# Fitting a minibinder to a bacterial inner membrane protein

The surface this binder covers is built from helices and loops, and it is rich in positive charge. Several arginines and a lysine stand among tyrosines, a leucine and a tryptophan, offering both salt bridges and nonpolar packing. It belongs to a bacterial inner membrane protein, of which the sequence here may be a single domain.

Target sequence: MVESKAANTLKQNPEMERTKMKRKPYSAGAVKFLFWFMEFRKTVQLLSESKSFADIKKLNEETNIYGAPTKLRARQIYSTVTARIKTLDESFYPIFLSSDLATQKLFVLTAALLHDTLFFDFVYEVVREKMILGSDELTDADIRIFFKNKQEQSEKVASFQDYTLRRLGSCYKTQLYEAGLLESNRTNGTRKILKPILDIAFEHWLYDHDLGIMVKTLTGVR

The starting design, an 88-residue minibinder: SDKKAWEAIISAVEDAEPEDFDEVIARLEELLEQYDGVFREVVERLLKLYREQKASGHGSKSYSELLRFRNEITLDLVDERDEFMASQ

All structures and mutational effects described here come from computation, and none has been measured in an experiment.

The binder's helix 1 lies against target Y163, R166 and R167, and the loop after it meets target R186 and T187. Helix 4 runs from target Y177 across to target K32, L34, W36 and R73. Each variant carries mutations in the binder and is compared with the baseline, the best design up to that point.

## Helix 1 and the loop that follows

The first variant is E14D+M85F. Binder E14 rests against target R167 and forms a salt bridge with it, while M85, on helix 4, has no lasting target contact. The predicted effect is strongly negative, and the starting design remains the baseline. The model cannot place this variant reliably, so neither mutation can be singled out as the cause.

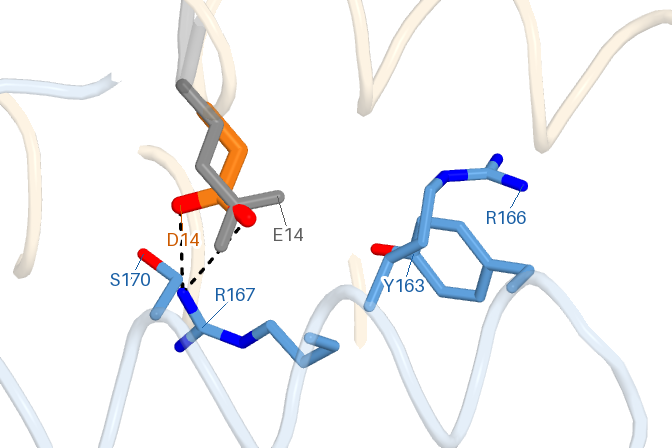
E14D is shown with the old side chain in gray, the new one in orange, and target Y163, R166, R167 and S170 in blue. Only one of the repeated predictions is pictured each time, with dashes for its possible hydrogen bonds; the description keeps to bonds found in a majority of the models.

In D15E+I73T, binder D15 starts out paired with target R166, and I73 on helix 4 makes no steady contact. The variant is predicted to boost binding and becomes the baseline. E15 keeps the salt bridge, and T73 stays off the target. Binder E17 gains a hydrogen bond to the backbone of target N188, while V78 loses its packing on target K32. Glutamate's extra methylene may give the bridge a more comfortable reach, though a contribution from T73 cannot be excluded.

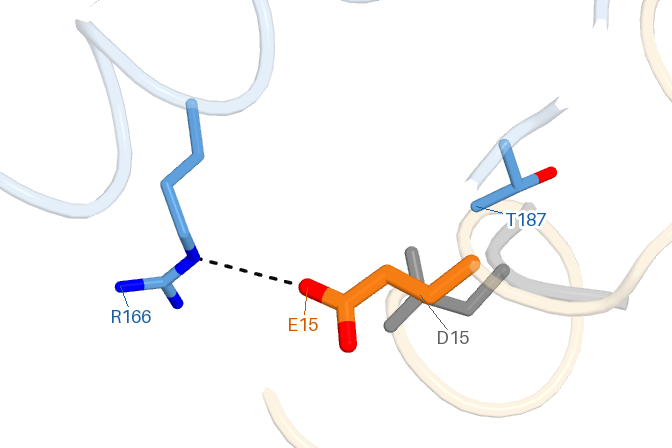
D15E is shown beside target R166 and T187.

E15K reverses the charge of that same partner of target R166. By the model, this variant is far less likely to bind, and it is discarded. No dependable bound structure emerges, probably because lysine replaces an attraction to the arginine with a repulsion.

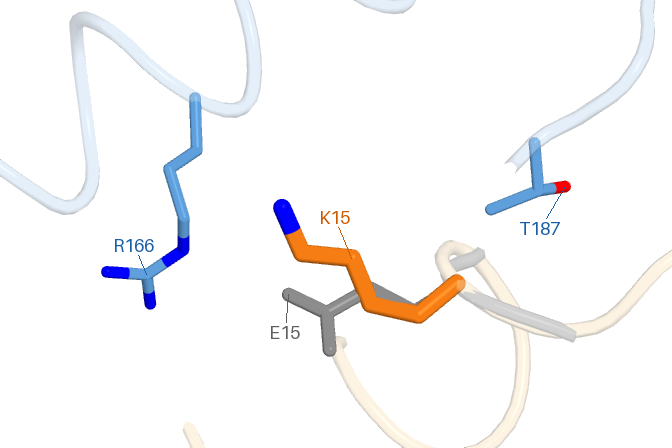
E15K is overlaid on the baseline's pose, near target R166 and T187.

E17D+V78L alters the loop and helix 4. Binder E17 lies against target R186 and T187, bridges to R186 and hydrogen-bonds to the backbone of T187 and N188, whereas V78 only grazes target K32 and R167. The pair is predicted to destabilize the complex and is dropped. L78 packs against target K32, but D17 hardly reaches R186, and binder A16 and R70 lose their hydrogen bonds to T187. Aspartate seems too short to hold this target loop, despite having the same charge.

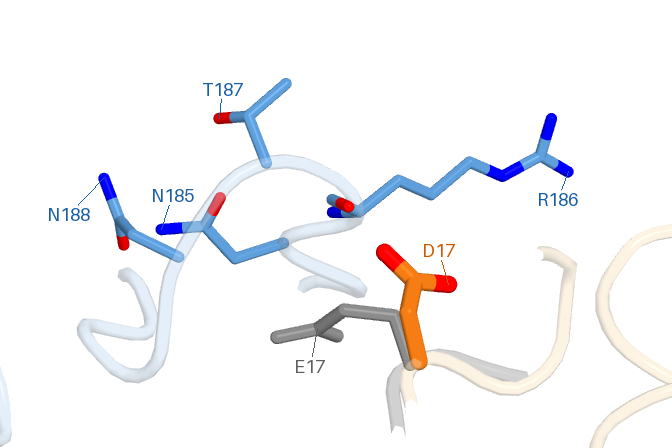
E17D faces target N185, R186, T187 and N188.

## Helix 4 and its neighbors on helix 1

N71Q lengthens a helix 4 residue that only brushes target L34, T174 and E178. The predicted effect is strongly positive, and Q71 joins the baseline. It packs against target L34 and hydrogen-bonds to E178, while binder L67, R68 and V78 pick up contacts with target T174, E39 and K32, respectively. One added methylene apparently carries the amide across a gap that asparagine cannot span.

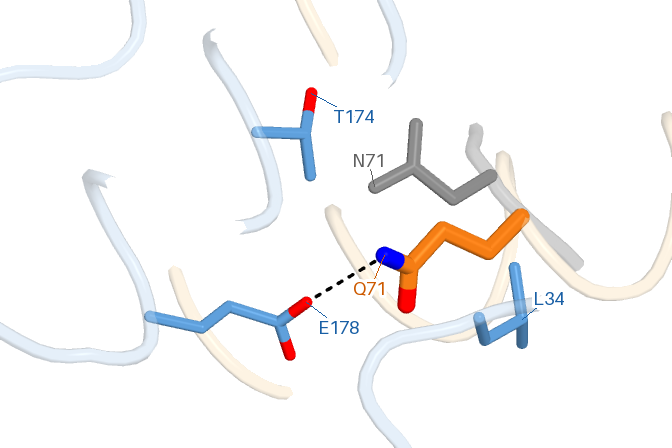
N71Q sits among target L34, T174 and E178.

E14D+D79N changes two salt-bridging residues: binder E14 pairs with target R167, and D79 with target R73. The variant is predicted to stabilize the complex, so both mutations are carried forward. D14 keeps its bridge but loses the packing, and N79 only skims target L72, R73 and Q76. The backbone of binder E15 gains a hydrogen bond to target T187, R68 packs against target L34, and R81 no longer sits close to the like charge of target K32. These indirect shifts may explain the gain. Since D14 is tolerated here, the first variant's result may reflect M85F or the different background.

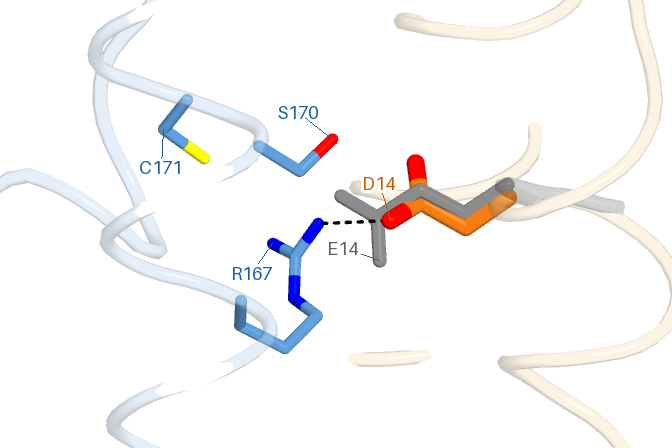
E14D is drawn with target R167, S170 and C171.

In L67G+D76W, binder L67 gives up a side chain that rests on target T174 and Y177, and D76 one that pairs with target R73. Binding is predicted to diminish sharply, and the baseline stands. The model finds no convincing placement. Glycine removes packing and tends to weaken helices, while tryptophan puts bulk where a charge was, so either could be responsible.

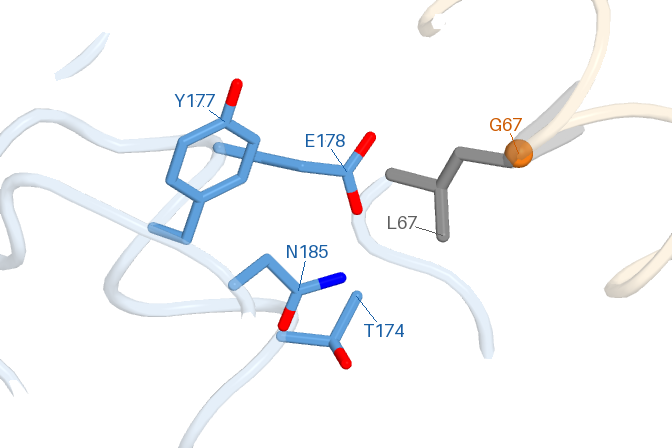
L67G is overlaid on the baseline's pose, with target T174, Y177, E178 and N185.

K3Y+E15S returns to helix 1. Binder K3 lightly touches target Q161, while E15 bridges to R166 and bonds through its backbone to T187. The predicted effect is negative, and neither mutation is kept. Y3 packs against target Q161 and hydrogen-bonds to T164, but S15 retains only the backbone bond. Binder E7 now pairs with R166, yet the new contacts apparently do not make up for the lost glutamate.

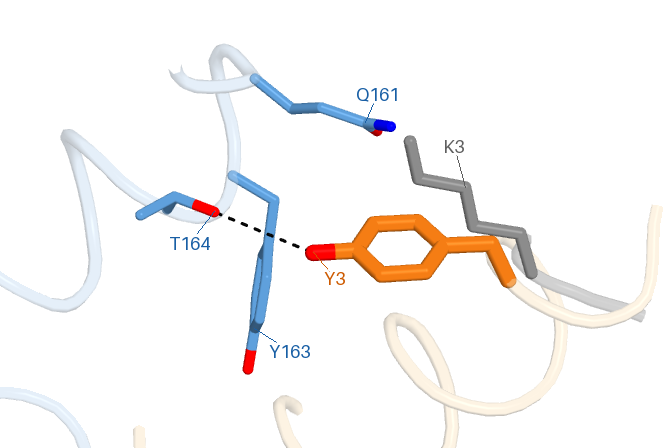
K3Y appears beside target Q161, Y163 and T164.

K3M+Y63H replaces the same lysine along with binder Y63, which lies against target Y177 and N185 and hydrogen-bonds to the latter. This variant is much less likely to bind, by the model, and is set aside. M3 packs against target Y163, and H63 keeps only the contact with Y177. Binder E15 and E17 also lose hydrogen bonds to T187, and E17 its bridge to R186. Tyrosine's reach may help secure the whole target loop, although its effect is not isolated from that of K3M.

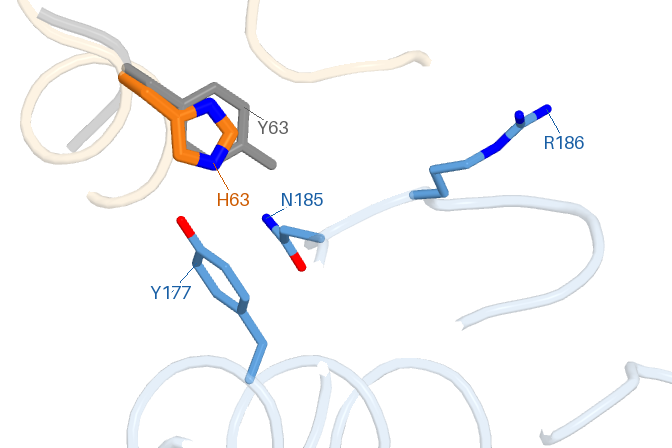
Y63H is shown with target Y177, N185 and R186.

E15D shortens the binder residue that contacts target R166 and T187, restoring the original aspartate. It is predicted to diminish binding, so E15 stays. D15 still bridges to R166, and binder S11 gains a hydrogen bond there, but positions 15 and 17 each lose one to T187, and Y63 loses one to N185. This single mutation suggests that glutamate's length lets the binder engage the arginine and the target loop together.

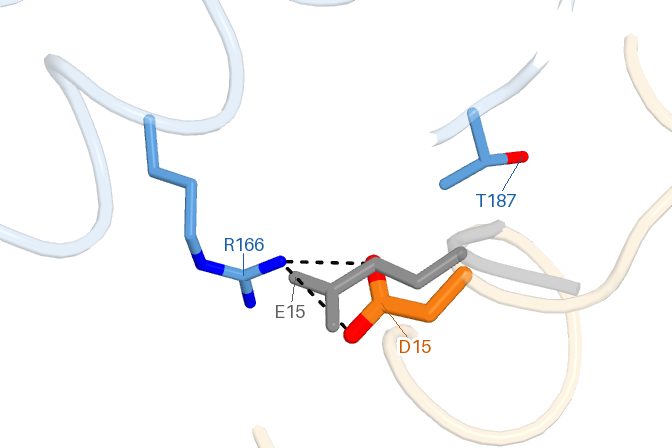
E15D is drawn near target R166 and T187.

## The middle and far end of helix 4

Q71Y+D76Q replaces binder Q71, which contacts target L34 and E178, and D76, the partner of target R73. The pair is predicted to destabilize the complex severely and is not retained. No reliable bound arrangement is found. Tyrosine may be too bulky for glutamine's place, and a neutral amide at position 76 cannot form a salt bridge.

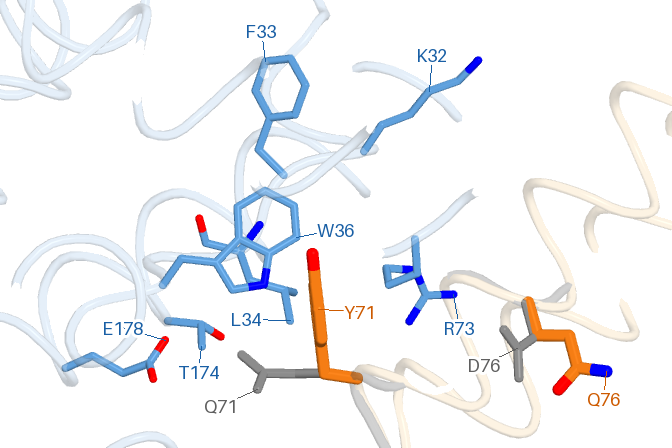
Q71Y+D76Q is overlaid on the baseline's pose, with target residues including L34, R73, T174 and E178.

K3Q+D76W changes the lysine at the edge of target Q161 and, again, the aspartate paired with target R73. The predicted effect is strongly negative, leaving the baseline unchanged. The binder cannot be placed with confidence. Every variant lacking binder D76 shares this result, which points to its salt bridge, though each also carries a second mutation.

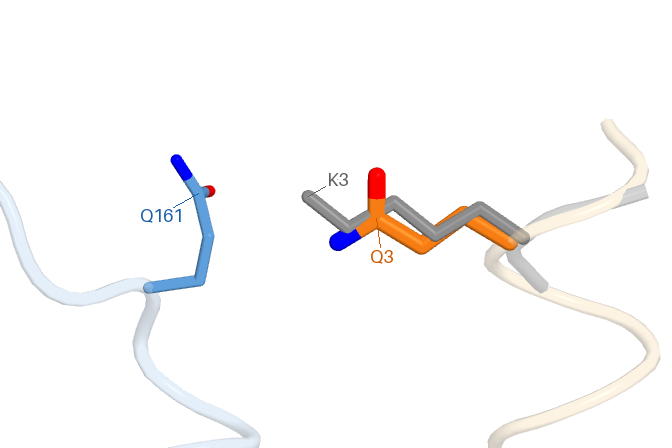
K3Q is overlaid on the baseline's pose, next to target Q161.

E15S+L75D removes the binder's partner for target R166 and replaces L75, which nestles against target K32, L34 and R73. By the model, the variant is far less likely to bind, and it is dropped. It yields no trustworthy structure. E15S did less harm alongside K3Y, so suspicion falls on L75D: even with positive residues nearby, burying a carboxylate against nonpolar atoms is probably costly.

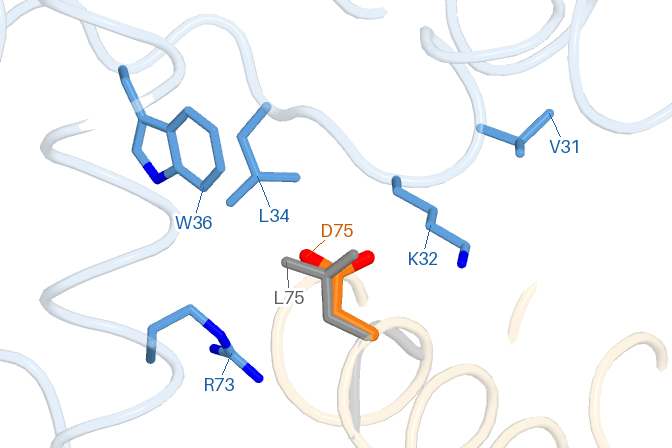
L75D is overlaid on the baseline's pose, among target V31, K32, L34, W36 and R73.

K3Q+Q71N alters the lysine near target Q161 and shortens the glutamine that reaches target L34 and E178. It is predicted to diminish binding greatly, and the baseline holds. There is no dependable structure to inspect, but the result fits the idea that position 71 needs glutamine's length.

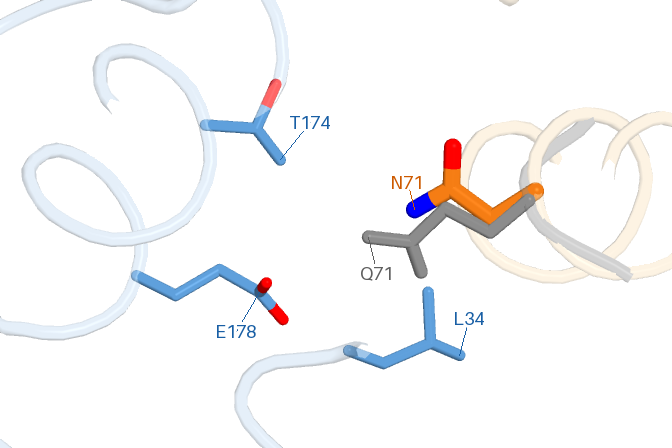
Q71N is overlaid on the baseline's pose, with target L34, T174 and E178.

Q71N+A86E combines the same shortening with a mutation at binder A86, which has no steady target contact. The predicted effect is again strongly negative, and neither is kept. E86 stays clear of the target, while N71 merely grazes target L34 and T174 and has no bond to E178. Hydrogen bonds to target T187 and N185 are lost as well. As the mutation common to both variants, Q71N is the likely cause.

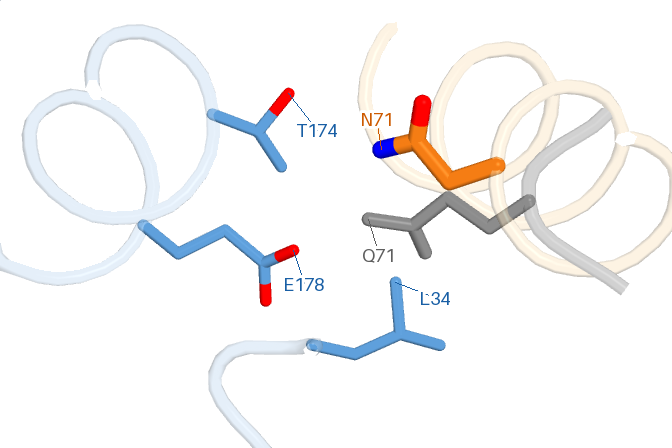
Q71N is shown beside target L34, T174 and E178.

In V78E+R81K, binder V78 begins against target K32, and R81 scarcely meets target Y163. The variant is predicted to boost binding and becomes the baseline. E78 still packs against K32, and it adds packing and a salt bridge with target R167 and a hydrogen bond to Y163. K81 remains peripheral. Binder I10, D14 and Q71 gain contacts with target Y163, S170 and T174, respectively, although binder E72 loses a bridge to target R73 and Y63 a hydrogen bond to N185. Glutamate plausibly suits this spot because its stem can pack while its tip pairs with arginine, but it is not tested apart from K81.

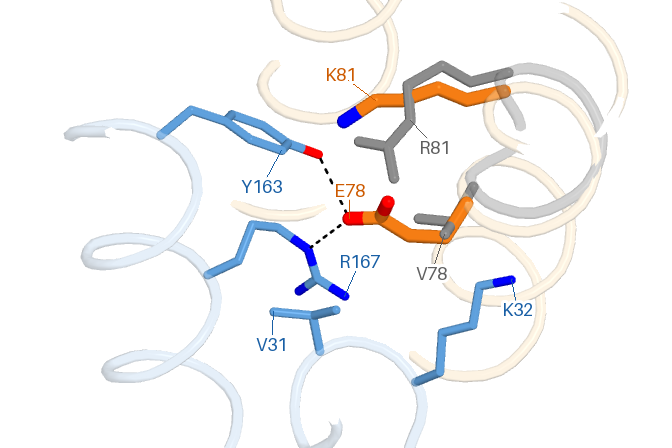
V78E+R81K is drawn with target V31, K32, Y163 and R167.

L67E+L75M replaces two binder leucines: L67 lies on target T174 and Y177, and L75 now on target K32, W36 and R73. The pair is predicted to destabilize the complex greatly and is discarded. M75 keeps those contacts and adds target L34, whereas E67 makes only glancing ones, and binder E17 loses its packing and salt bridge with R186. The likelier problem is the charge at position 67, where leucine supplied nonpolar packing.

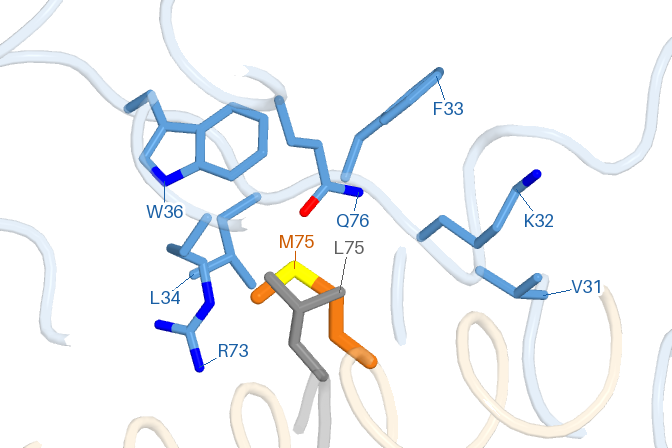
L75M sits among target residues including K32, L34, W36 and R73.

E7Y+L75T changes binder E7, which rests against target Y163, and the same L75. By the model, this variant is less likely to bind, so the baseline is retained. Y7 still packs against Y163, while T75 touches target K32 and R73 but no longer W36. Binder E17 also loses a hydrogen bond to T187. Threonine may be too small and polar to fill leucine's place, though Y7 could contribute too.

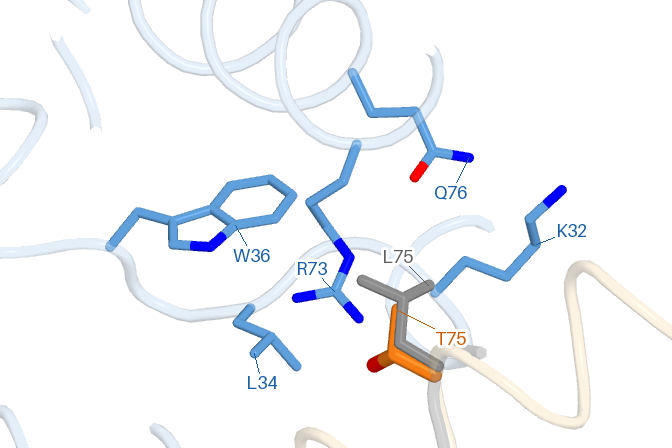
L75T is shown with target K32, L34, W36, R73 and Q76.

## The whole interface

The best design overall carries E14D+D15E+N71Q+I73T+V78E+D79N+R81K. By the model, it is far more likely to bind than the starting design, and its interface is predicted with confidence.

Final sequence: SDKKAWEAIISAVDEAEPEDFDEVIARLEELLEQYDGVFREVVERLLKLYREQKASGHGSKSYSELLRFRQETTLDLENEKDEFMASQ

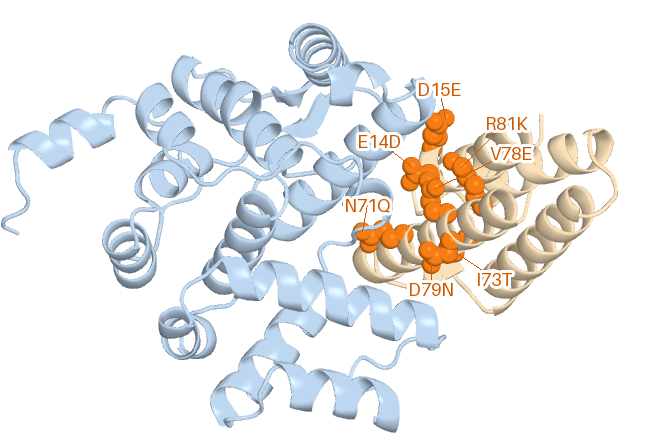
The final complex is shown with the target in pale blue, the binder in pale orange, and side chains that differ from the start as orange spheres.

The predictions favor acidic binder residues facing the target's arginines: D14 and E78 at R167, E15 at R166, E17 at R186, and D76 at R73. Length matters along with charge, since glutamate is preferred to aspartate at position 15 and probably at 17. Not every acid is needed, as neutral N79 hydrogen-bonds to target K32 and Q76 in the final model.

Along helix 4, the clearest preference is for glutamine at position 71, which in the final model packs against target L34 and T174. Paired mutations also suggest keeping tyrosine at 63 for target Y177 and N185, and sizeable nonpolar side chains such as leucine at 67 and 75.

The predictions argue against a positive charge at binder position 15 and asparagine at 71. With less certainty, they also disfavor a bulky ring at 71, the loss of the acid at 76, and acidic or small side chains in place of the leucines at 67 and 75.